# Reshaping a minibinder's interface with the acetyltransferase YjaB

A surface that mixes exposed aromatic rings with charged side chains asks two things of a binder: to cover the nonpolar patches, and to leave the nearby charges either solvated or paired. This was the problem posed by a site on YjaB, a putative N-acetyltransferase from Dyella. All structures and binding outcomes described here were computed, and none is an experimental measurement.

Target sequence: MTLPISIRAASAADEPRITEVWEAAVRATHDFLAEEDIIFFRSFLPHIFGRLNVRVIERDGHVEGFIATNGHHVEALFVNPTLHGQGLGRRLLDQVITEAPSHPAWTTDVNEQNPQAVRFYRRYGFVEMGRSELDGSGRPFPLLHLVLRA

Starting minibinder, 67 residues: ESPYEKLRRLFEQFAERIKDRRGMTPEEISREFREFVRERMSERDRRRLSYMIAFVIILLRIMERNR

The predicted pose of the binder on its target:
């Protein structure tokens, strides 16, 4: 039975739970990252939380996913991996897209080494706009630039 | 000081250095930060922290887009 689902703006009180969801999702989908990498990334989350438009998705009053946007660019979209396959990510993305006036194009960047994210965006309707490599001496960081056309 | 601690400090220094510049392209941010790090971290540490340097570049791009 699916419990009540709601989407709302994040507040500062959500930061600890957002961090938990972020960490769980990253560990489940980014196996190319070392433990030290994850700890370092985690340390930056407070610095950027208030700079982005963040929505959380709650299930039965518990935050289980979030989407962070900057204009019409999706910077982050993460769902508790224990709830994977229940459409929470699609609901978050639908929310920000339908809120935008005039049906603008949307963009995102995904590391190609995260095939789940690539599949998610492609199934949603995003197409490849380009790609780039963030230079990593000895460890590649291939970014796929995706667009959902208006 | 660990290489991670140094990279965090370099991020803060670079962000402060560019705070009054407007309209930097993603390419300019990437190029300038890589040069900034190359001048201040050993090649060994840069290779070890390659994903972290990429992540910091992504953070800097996010910050620029929010101006």

In the starting model, binder helices 1 and 3 met a target helix bearing F40, F41 and F44, with the acidic E36 and D37 at one end. Helix 3 also reached the target loop around L134 and F141, and ended near the target's R51 and E75. Each round made one or more replacements in the template, meaning the best design up to that point.

## Round 1: S50E, Y51F and I62L

Set against the template, the S50E, Y51F and I62L variant was predicted to bind more weakly. Binder Y51 had lain against target F32, R139 and F141 and hydrogen-bonded to Q113, a bond that phenylalanine cannot make. Binder S50 had touched target G136, and I62 had met L52 and E75. The variant could not be placed reliably, so the cause remained open.

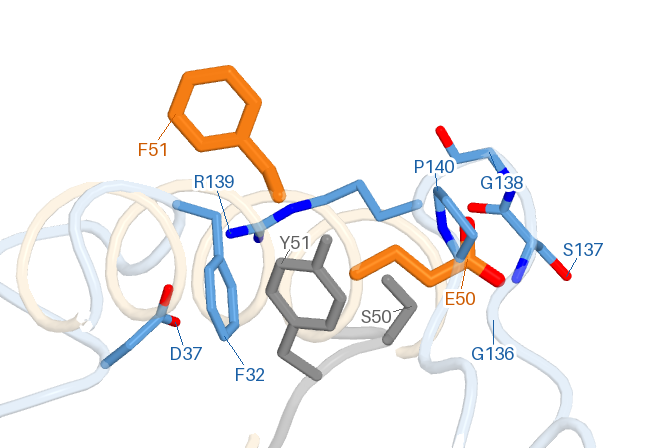
Y51F and S50E laid onto the template's pose near target F32, G136 and R139, with old side chains gray, new ones orange and target residues blue. Only one of the repeated predictions is pictured each time, with dashes for its possible hydrogen bonds; the text goes by what most predictions agree on, which may be fewer bonds.

## Round 2: Y4M, S50T and I62R

When the binder took on Y4M, S50T and I62R, the result was a large loss of predicted binding. No dependable pose emerged. Methionine removed the ring that binder Y4 had rested on target E36 and F40, along with its hydrogen bond to D37, while arginine put a long, charged chain where I62 had met target L52.

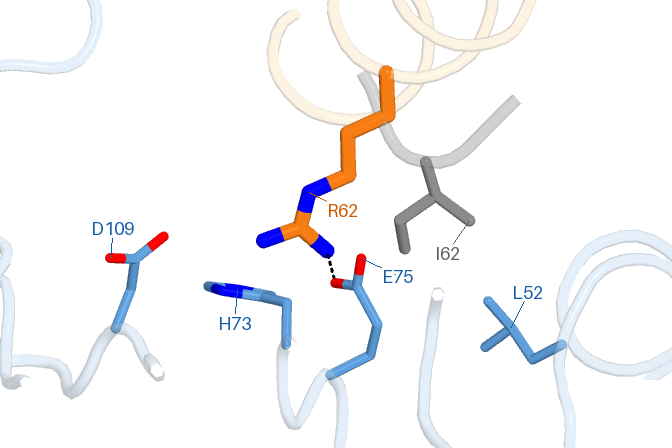
I62R with target L52, H73, E75 and D109.

## Round 3: S50Y, F55I and N66Y

The modeled interaction of the S50Y, F55I and N66Y variant lost strength against the template, and its geometry was uncertain. Binder F55 had packed against target F41 and F44, and the shorter isoleucine may have covered those rings less well. The tyrosines also added bulk where the binder had approached target G136 and R51.

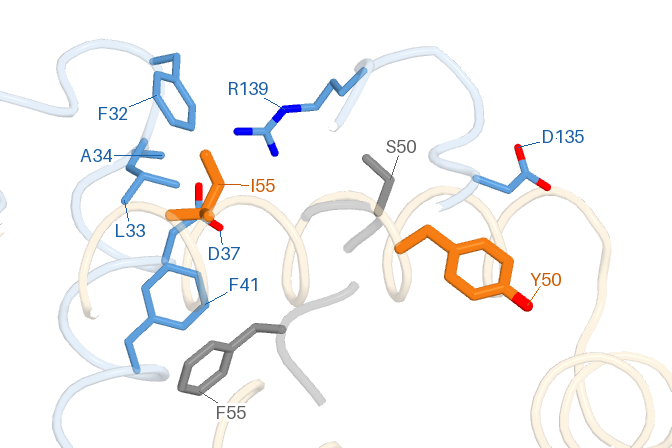
S50Y and F55I overlaid on the template's pose, with target F32, F41, D135 and R139.

## Round 4: R34M, Y51I and M63R

Modeled here were R34M, Y51I and M63R, which appeared to impair binding. Binder R34 had lain against target D135, and binder M63 against target R51. The changes thus removed a positive charge near an acid, added one near an arginine, and took away the ring of binder Y51. Without a trustworthy pose, each remained only a possible cause.

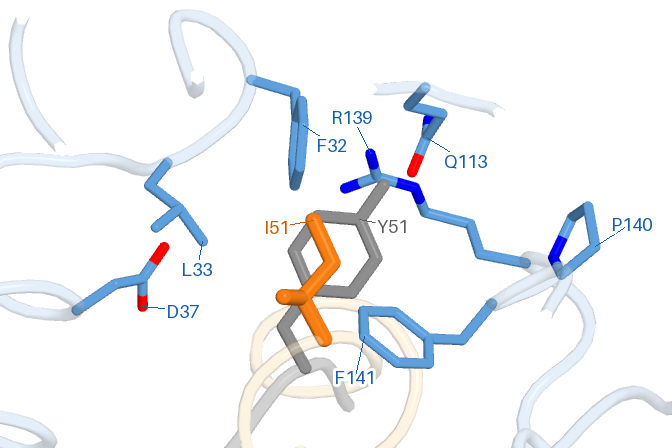
Y51I with target F32, Q113, R139 and F141.

## Round 5: R8T

With R8T introduced, predicted affinity held roughly steady, and the template kept its arginine. Binder R8 had hydrogen-bonded to the side chain and backbone of target S43, whereas threonine kept only the packing against F44. Elsewhere, binder Y4 and Y51 lost their hydrogen bonds to target D37 and Q113, while the binder's I62 backbone and R65 gained bonds to target N70 and H73. These changes may have offset one another.

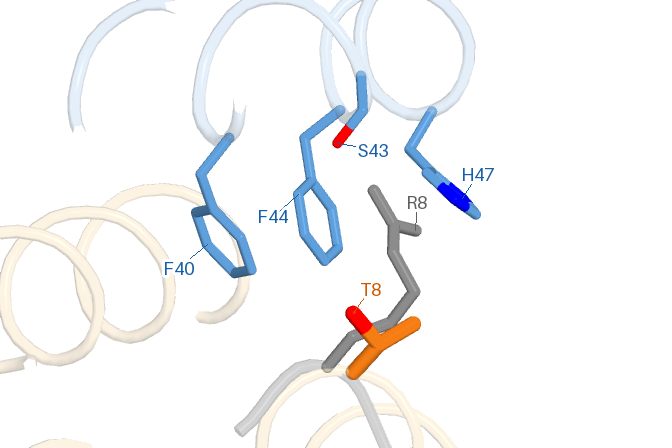
R8T with target F40, S43, F44 and H47.

## Round 6: R48K, A54M and N66Y

Compared with the template, R48K, A54M and N66Y gave weaker computed binding. Binder R48 had formed a salt bridge with target E36, and N66 had bonded to the backbone of target R51. Lysine preserved the charge, but methionine may have crowded target L134 and F141, where the small A54 had fitted. The pose was too uncertain to check this.

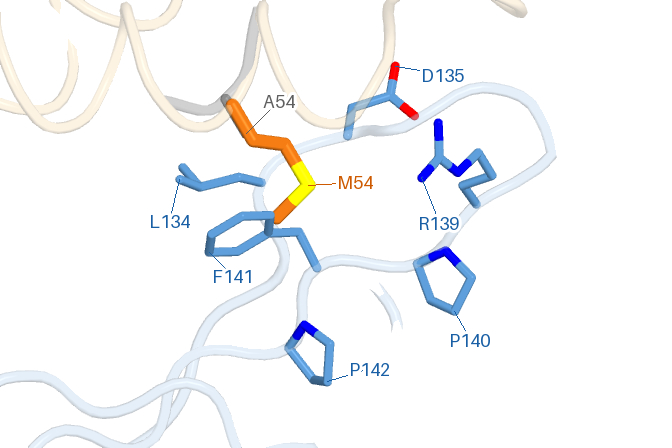
A54M placed on the template's pose beside target L134, R139 and F141.

## Round 7: Y4F

Giving the binder Y4F resulted in a predicted loss of binding, with no reliable pose. Only a hydroxyl was removed, which pointed to the hydrogen bond between binder Y4 and target D37. That bond had vanished in round 5 without an overall penalty, however, so the hydroxyl may also have mattered simply as a polar tip in acidic surroundings.

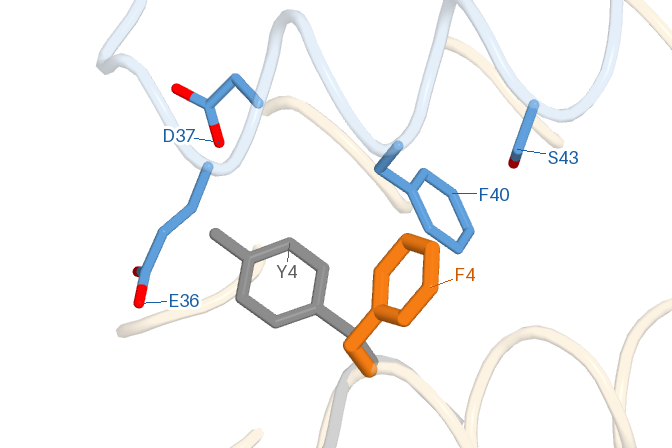
Y4F laid onto the template's pose, with target E36, D37 and F40.

## Round 8: R8P, R48E and R65I

The interaction computed for the R8P, R48E and R65I variant lost much of the template's strength. No clear arrangement was found, but chemistry suggested reasons. Binder R48 and R65 had formed salt bridges with target E36 and E75; the first charge was now reversed and the second erased. Proline, which lacks a backbone amide hydrogen, may also have disrupted helix 1.

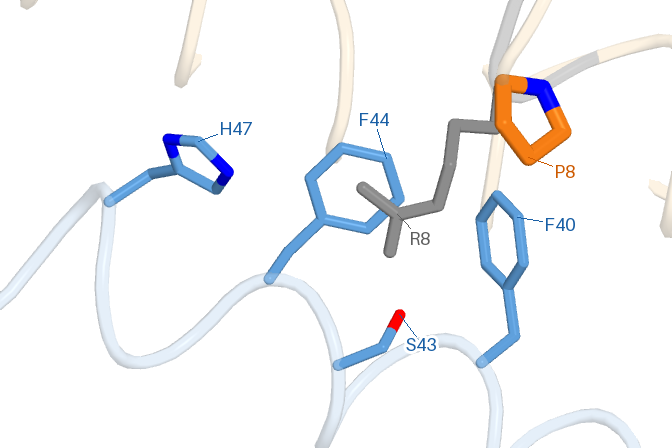
R8P with target F40, S43, F44 and H47.

## Round 9: F11L, F55R and I62S

This round modeled F11L, F55R and I62S, and they appeared to impair binding severely. Binder F11 and F55 had both leaned on target F44, and I62 on target L52. Exchanging them for a smaller, a charged and a short polar side chain plausibly stripped away hydrophobic cover, although the new contacts could not be established.

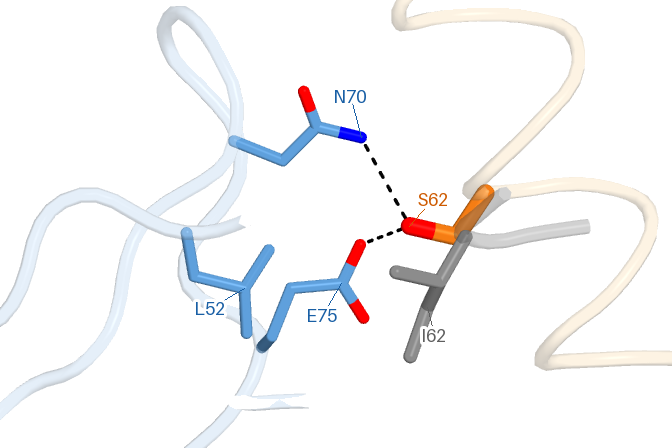
I62S with target L52, N70 and E75.

## Round 10: R8D, A54L and I62F

With R8D, A54L and I62F in place, expected affinity fell sharply, and the binder's position was unresolved. Aspartate was probably too short to reproduce the contacts of binder R8 with target S43 and F44. Leucine and phenylalanine were nonpolar like their predecessors, but may have overfilled the spaces beside target F141 and L52.

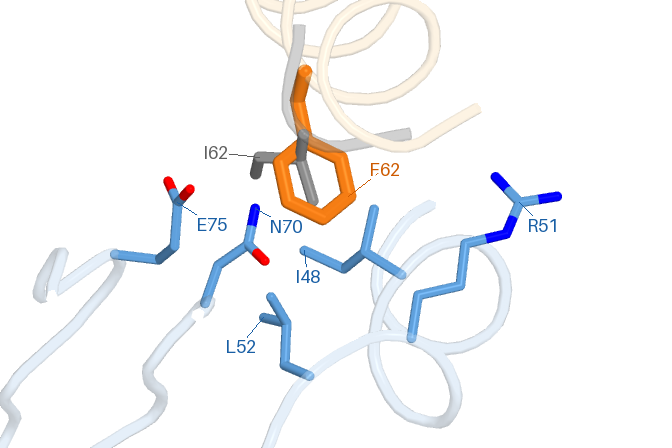
I62F with target I48, R51, L52 and E75.

## Round 11: M63I

Relative to the template, M63I was predicted to bind far more strongly, and this variant became the new template. Isoleucine rested against target R51 just as methionine had. Elsewhere, binder Y4 gained packing with target D37, the R65 backbone bonded to target N70, and Y51 lost its bond to target Q113.

These modest shifts did not explain so large a gain. One possibility was that isoleucine, being less flexible than methionine, gave up less freedom on meeting the target's arginine.

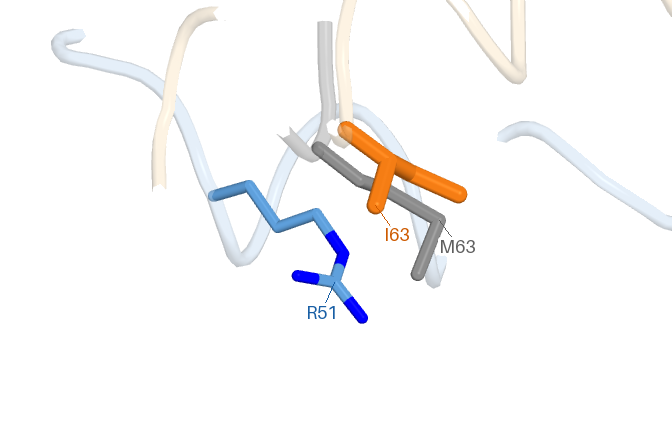
M63I beside target R51.

## Round 12: S50D, A54P and L59K

Adding S50D, A54P and L59K to the binder led to a steep loss of modeled binding and left no credible pose. Binder L59 had sat against target F44 and I48, a nonpolar setting where burying lysine would be costly. Proline risked bending helix 3, and aspartate may have disturbed the hydrogen bond that S50 made to the target's R139 backbone in this template.

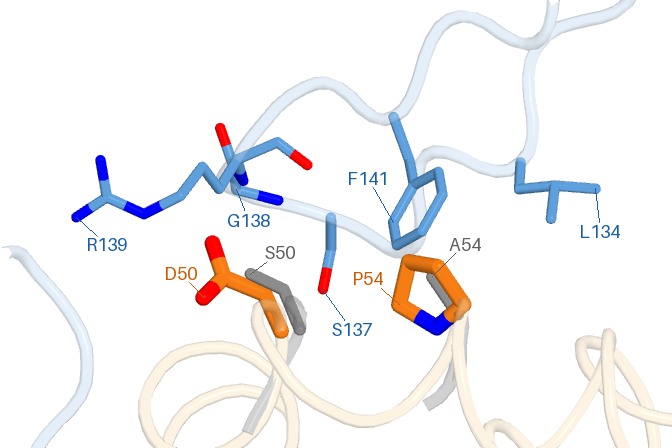
S50D and A54P overlaid on the template's pose near target L134, S137, R139 and F141.

## Round 13: Y4F, R34K and Y51F

The predicted interaction of the Y4F, R34K and Y51F variant was much weaker than the template's, and the binder shifted on the target. Binder F4 only grazed target D37. Binder Y51 had hydrogen-bonded to target H30 and N111, whereas F51 merely lay against V26 and H30. Binder K34 touched target F141, without the bonds R34 had made to the backbone of L134 and D135. Losing these directional contacts together may have let the binder slide.

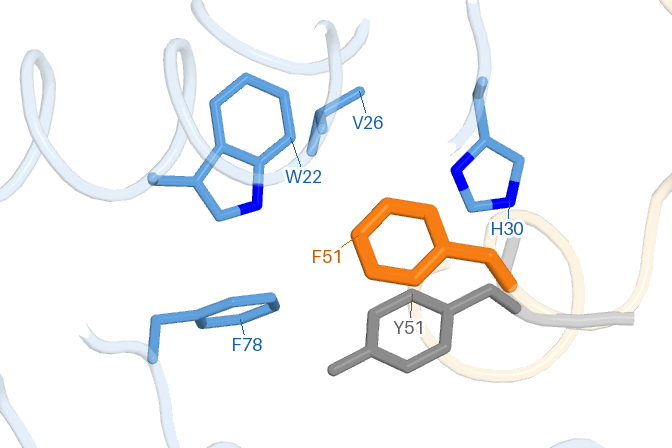
Y51F with the old binder laid onto the new pose, among target W22, V26, H30 and F78.

## Round 14: S50A, I63R and N66R

The model in this case carried S50A, I63R and N66R, which appeared to weaken binding. Binder A50 touched target R139 but lacked serine's hydrogen bond to its backbone. Binder R66 bonded to the backbone of target R51, while R63 brought a positive charge close to that same arginine. Repulsion was a plausible contributor, though it was not tested alone.

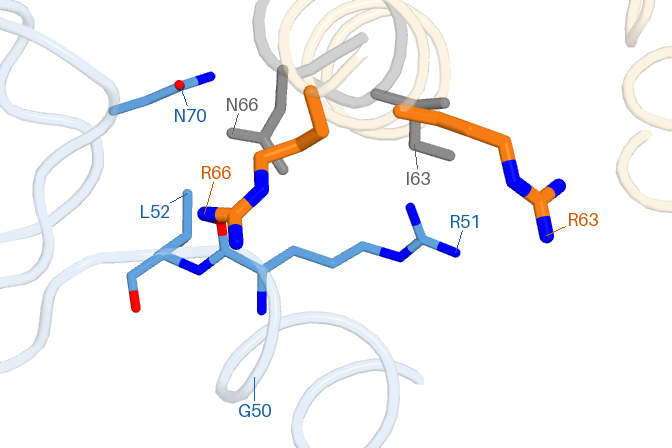
N66R and I63R with target G50, R51, L52 and N70.

## Round 15: Y51M, I58N and L59V

With Y51M, I58N and L59V introduced, predicted affinity rose, and all three joined M63I in the template. Binder M51 gave up tyrosine's hydrogen bonds and settled among target L33, F41, L134 and F141, a nonpolar cluster suited to a flexible hydrophobic chain. Binder N58 exchanged isoleucine's packing against target L134 and F141 for a hydrogen bond to E75. Binder V59 kept leucine's partners, target F44 and I48.

Nearby, binder V56 gained contact with target F44, while A54 drew away from target L134 and F141. The credit belonged to the set, since no variant separated its members.

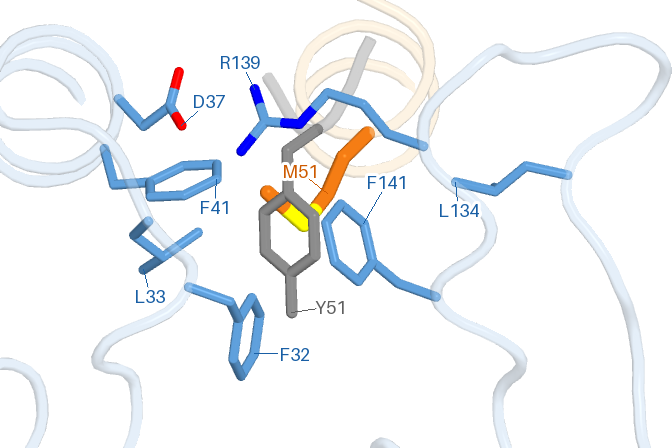
Y51M with target L33, F41, L134 and F141.

## Round 16: R8F, R47K and F55K

Next to the template, the R8F, R47K and F55K variant came out weaker in the prediction. Binder F8 lay against target F40, S43 and F44 but lost arginine's hydrogen bonds to S43. Binder K47 only brushed target G136 and S137, where R47 had packed against the latter. Binder K55 still touched target F41 but no longer F44, and its charge was probably a poor match for that aromatic patch.

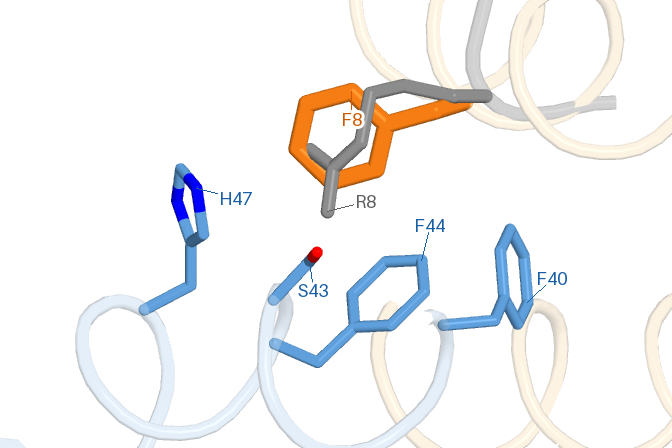
R8F with target F40, S43, F44 and H47.

## Round 17: Y4F

When the current template took on Y4F, the result was a large loss of computed binding. The hydrogen bond to target D37 disappeared and the binder moved, its ring leaving target E36 and F40 for L33, D37 and F41. Binder R8 lost contact with target F44, M51 with target L33, and N66 its bond to target N70. Such distant effects suggested that the hydroxyl helped hold the whole binder in register.

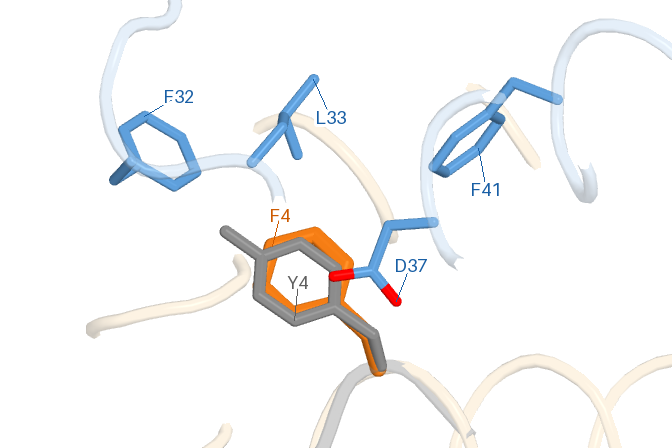
Y4F with the old binder superimposed on the new pose, near target F32, L33, D37 and F41.

## Round 18: S50Y, N58G and V59F

The modeled interaction of the S50Y, N58G and V59F variant fell far below the template's strength, and no pose could be trusted. Glycine removed the binder side chain that had bonded to target E75, and it tends to destabilize helices. The new rings may also have been too large where binder S50 had met target L134 and V59 had met target F44 and I48.

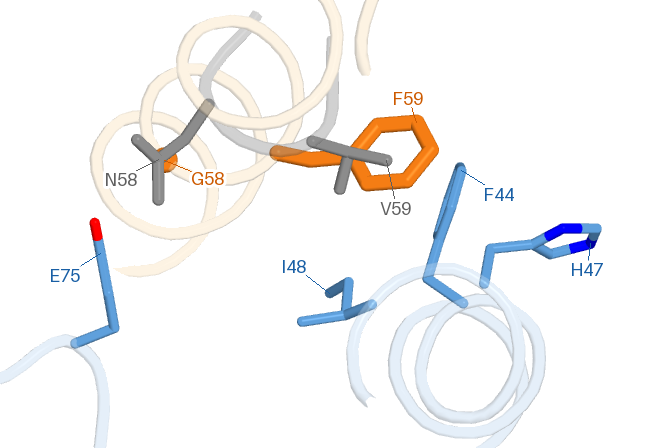
V59F and N58G with target F44, H47, I48 and E75.

## The final design and what the predictions favored

The best design overall was the round 15 template, carrying Y51M, I58N, L59V and M63I. It was predicted to bind far better than the start, and its interface was modeled with confidence.

Final sequence: ESPYEKLRRLFEQFAERIKDRRGMTPEEISREFREFVRERMSERDRRRLSMMIAFVINVLRIIERNR

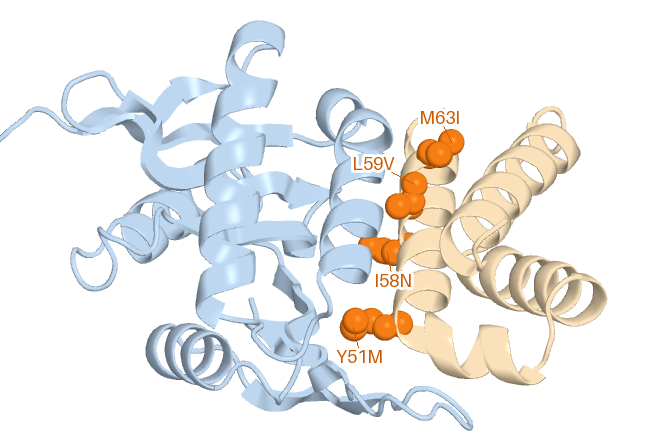
The final complex, with the target pale blue, the binder pale orange and the side chains that differ from the start as orange spheres.

The predictions favored a hydrophobic center, with binder L7, F11, M52, F55, V56 and V59 covering the target's F40, F41 and F44. Beside it, the flexible binder M51 reached target L33, L134 and F141, while the branched I62 met target I48 and L52. Isoleucine at binder position 63, against target R51, was the only replacement shown to raise predicted binding by itself.

Around that center, the favored design supplied hydrogen bonds: binder Y4 to target D37, R8 to target S43, N58 to target E75, and N66 to target N70 and the R51 backbone. Tyrosine at position 4 had the clearest support, whereas position 8 tolerated threonine.

The predictions argued against removing the Y4 hydroxyl. Less directly, because the evidence came from combined replacements, they also disfavored charges at binder positions 55, 59, 62 and 63, larger side chains at 50, 54 and 62, and proline or glycine within the contacting helices.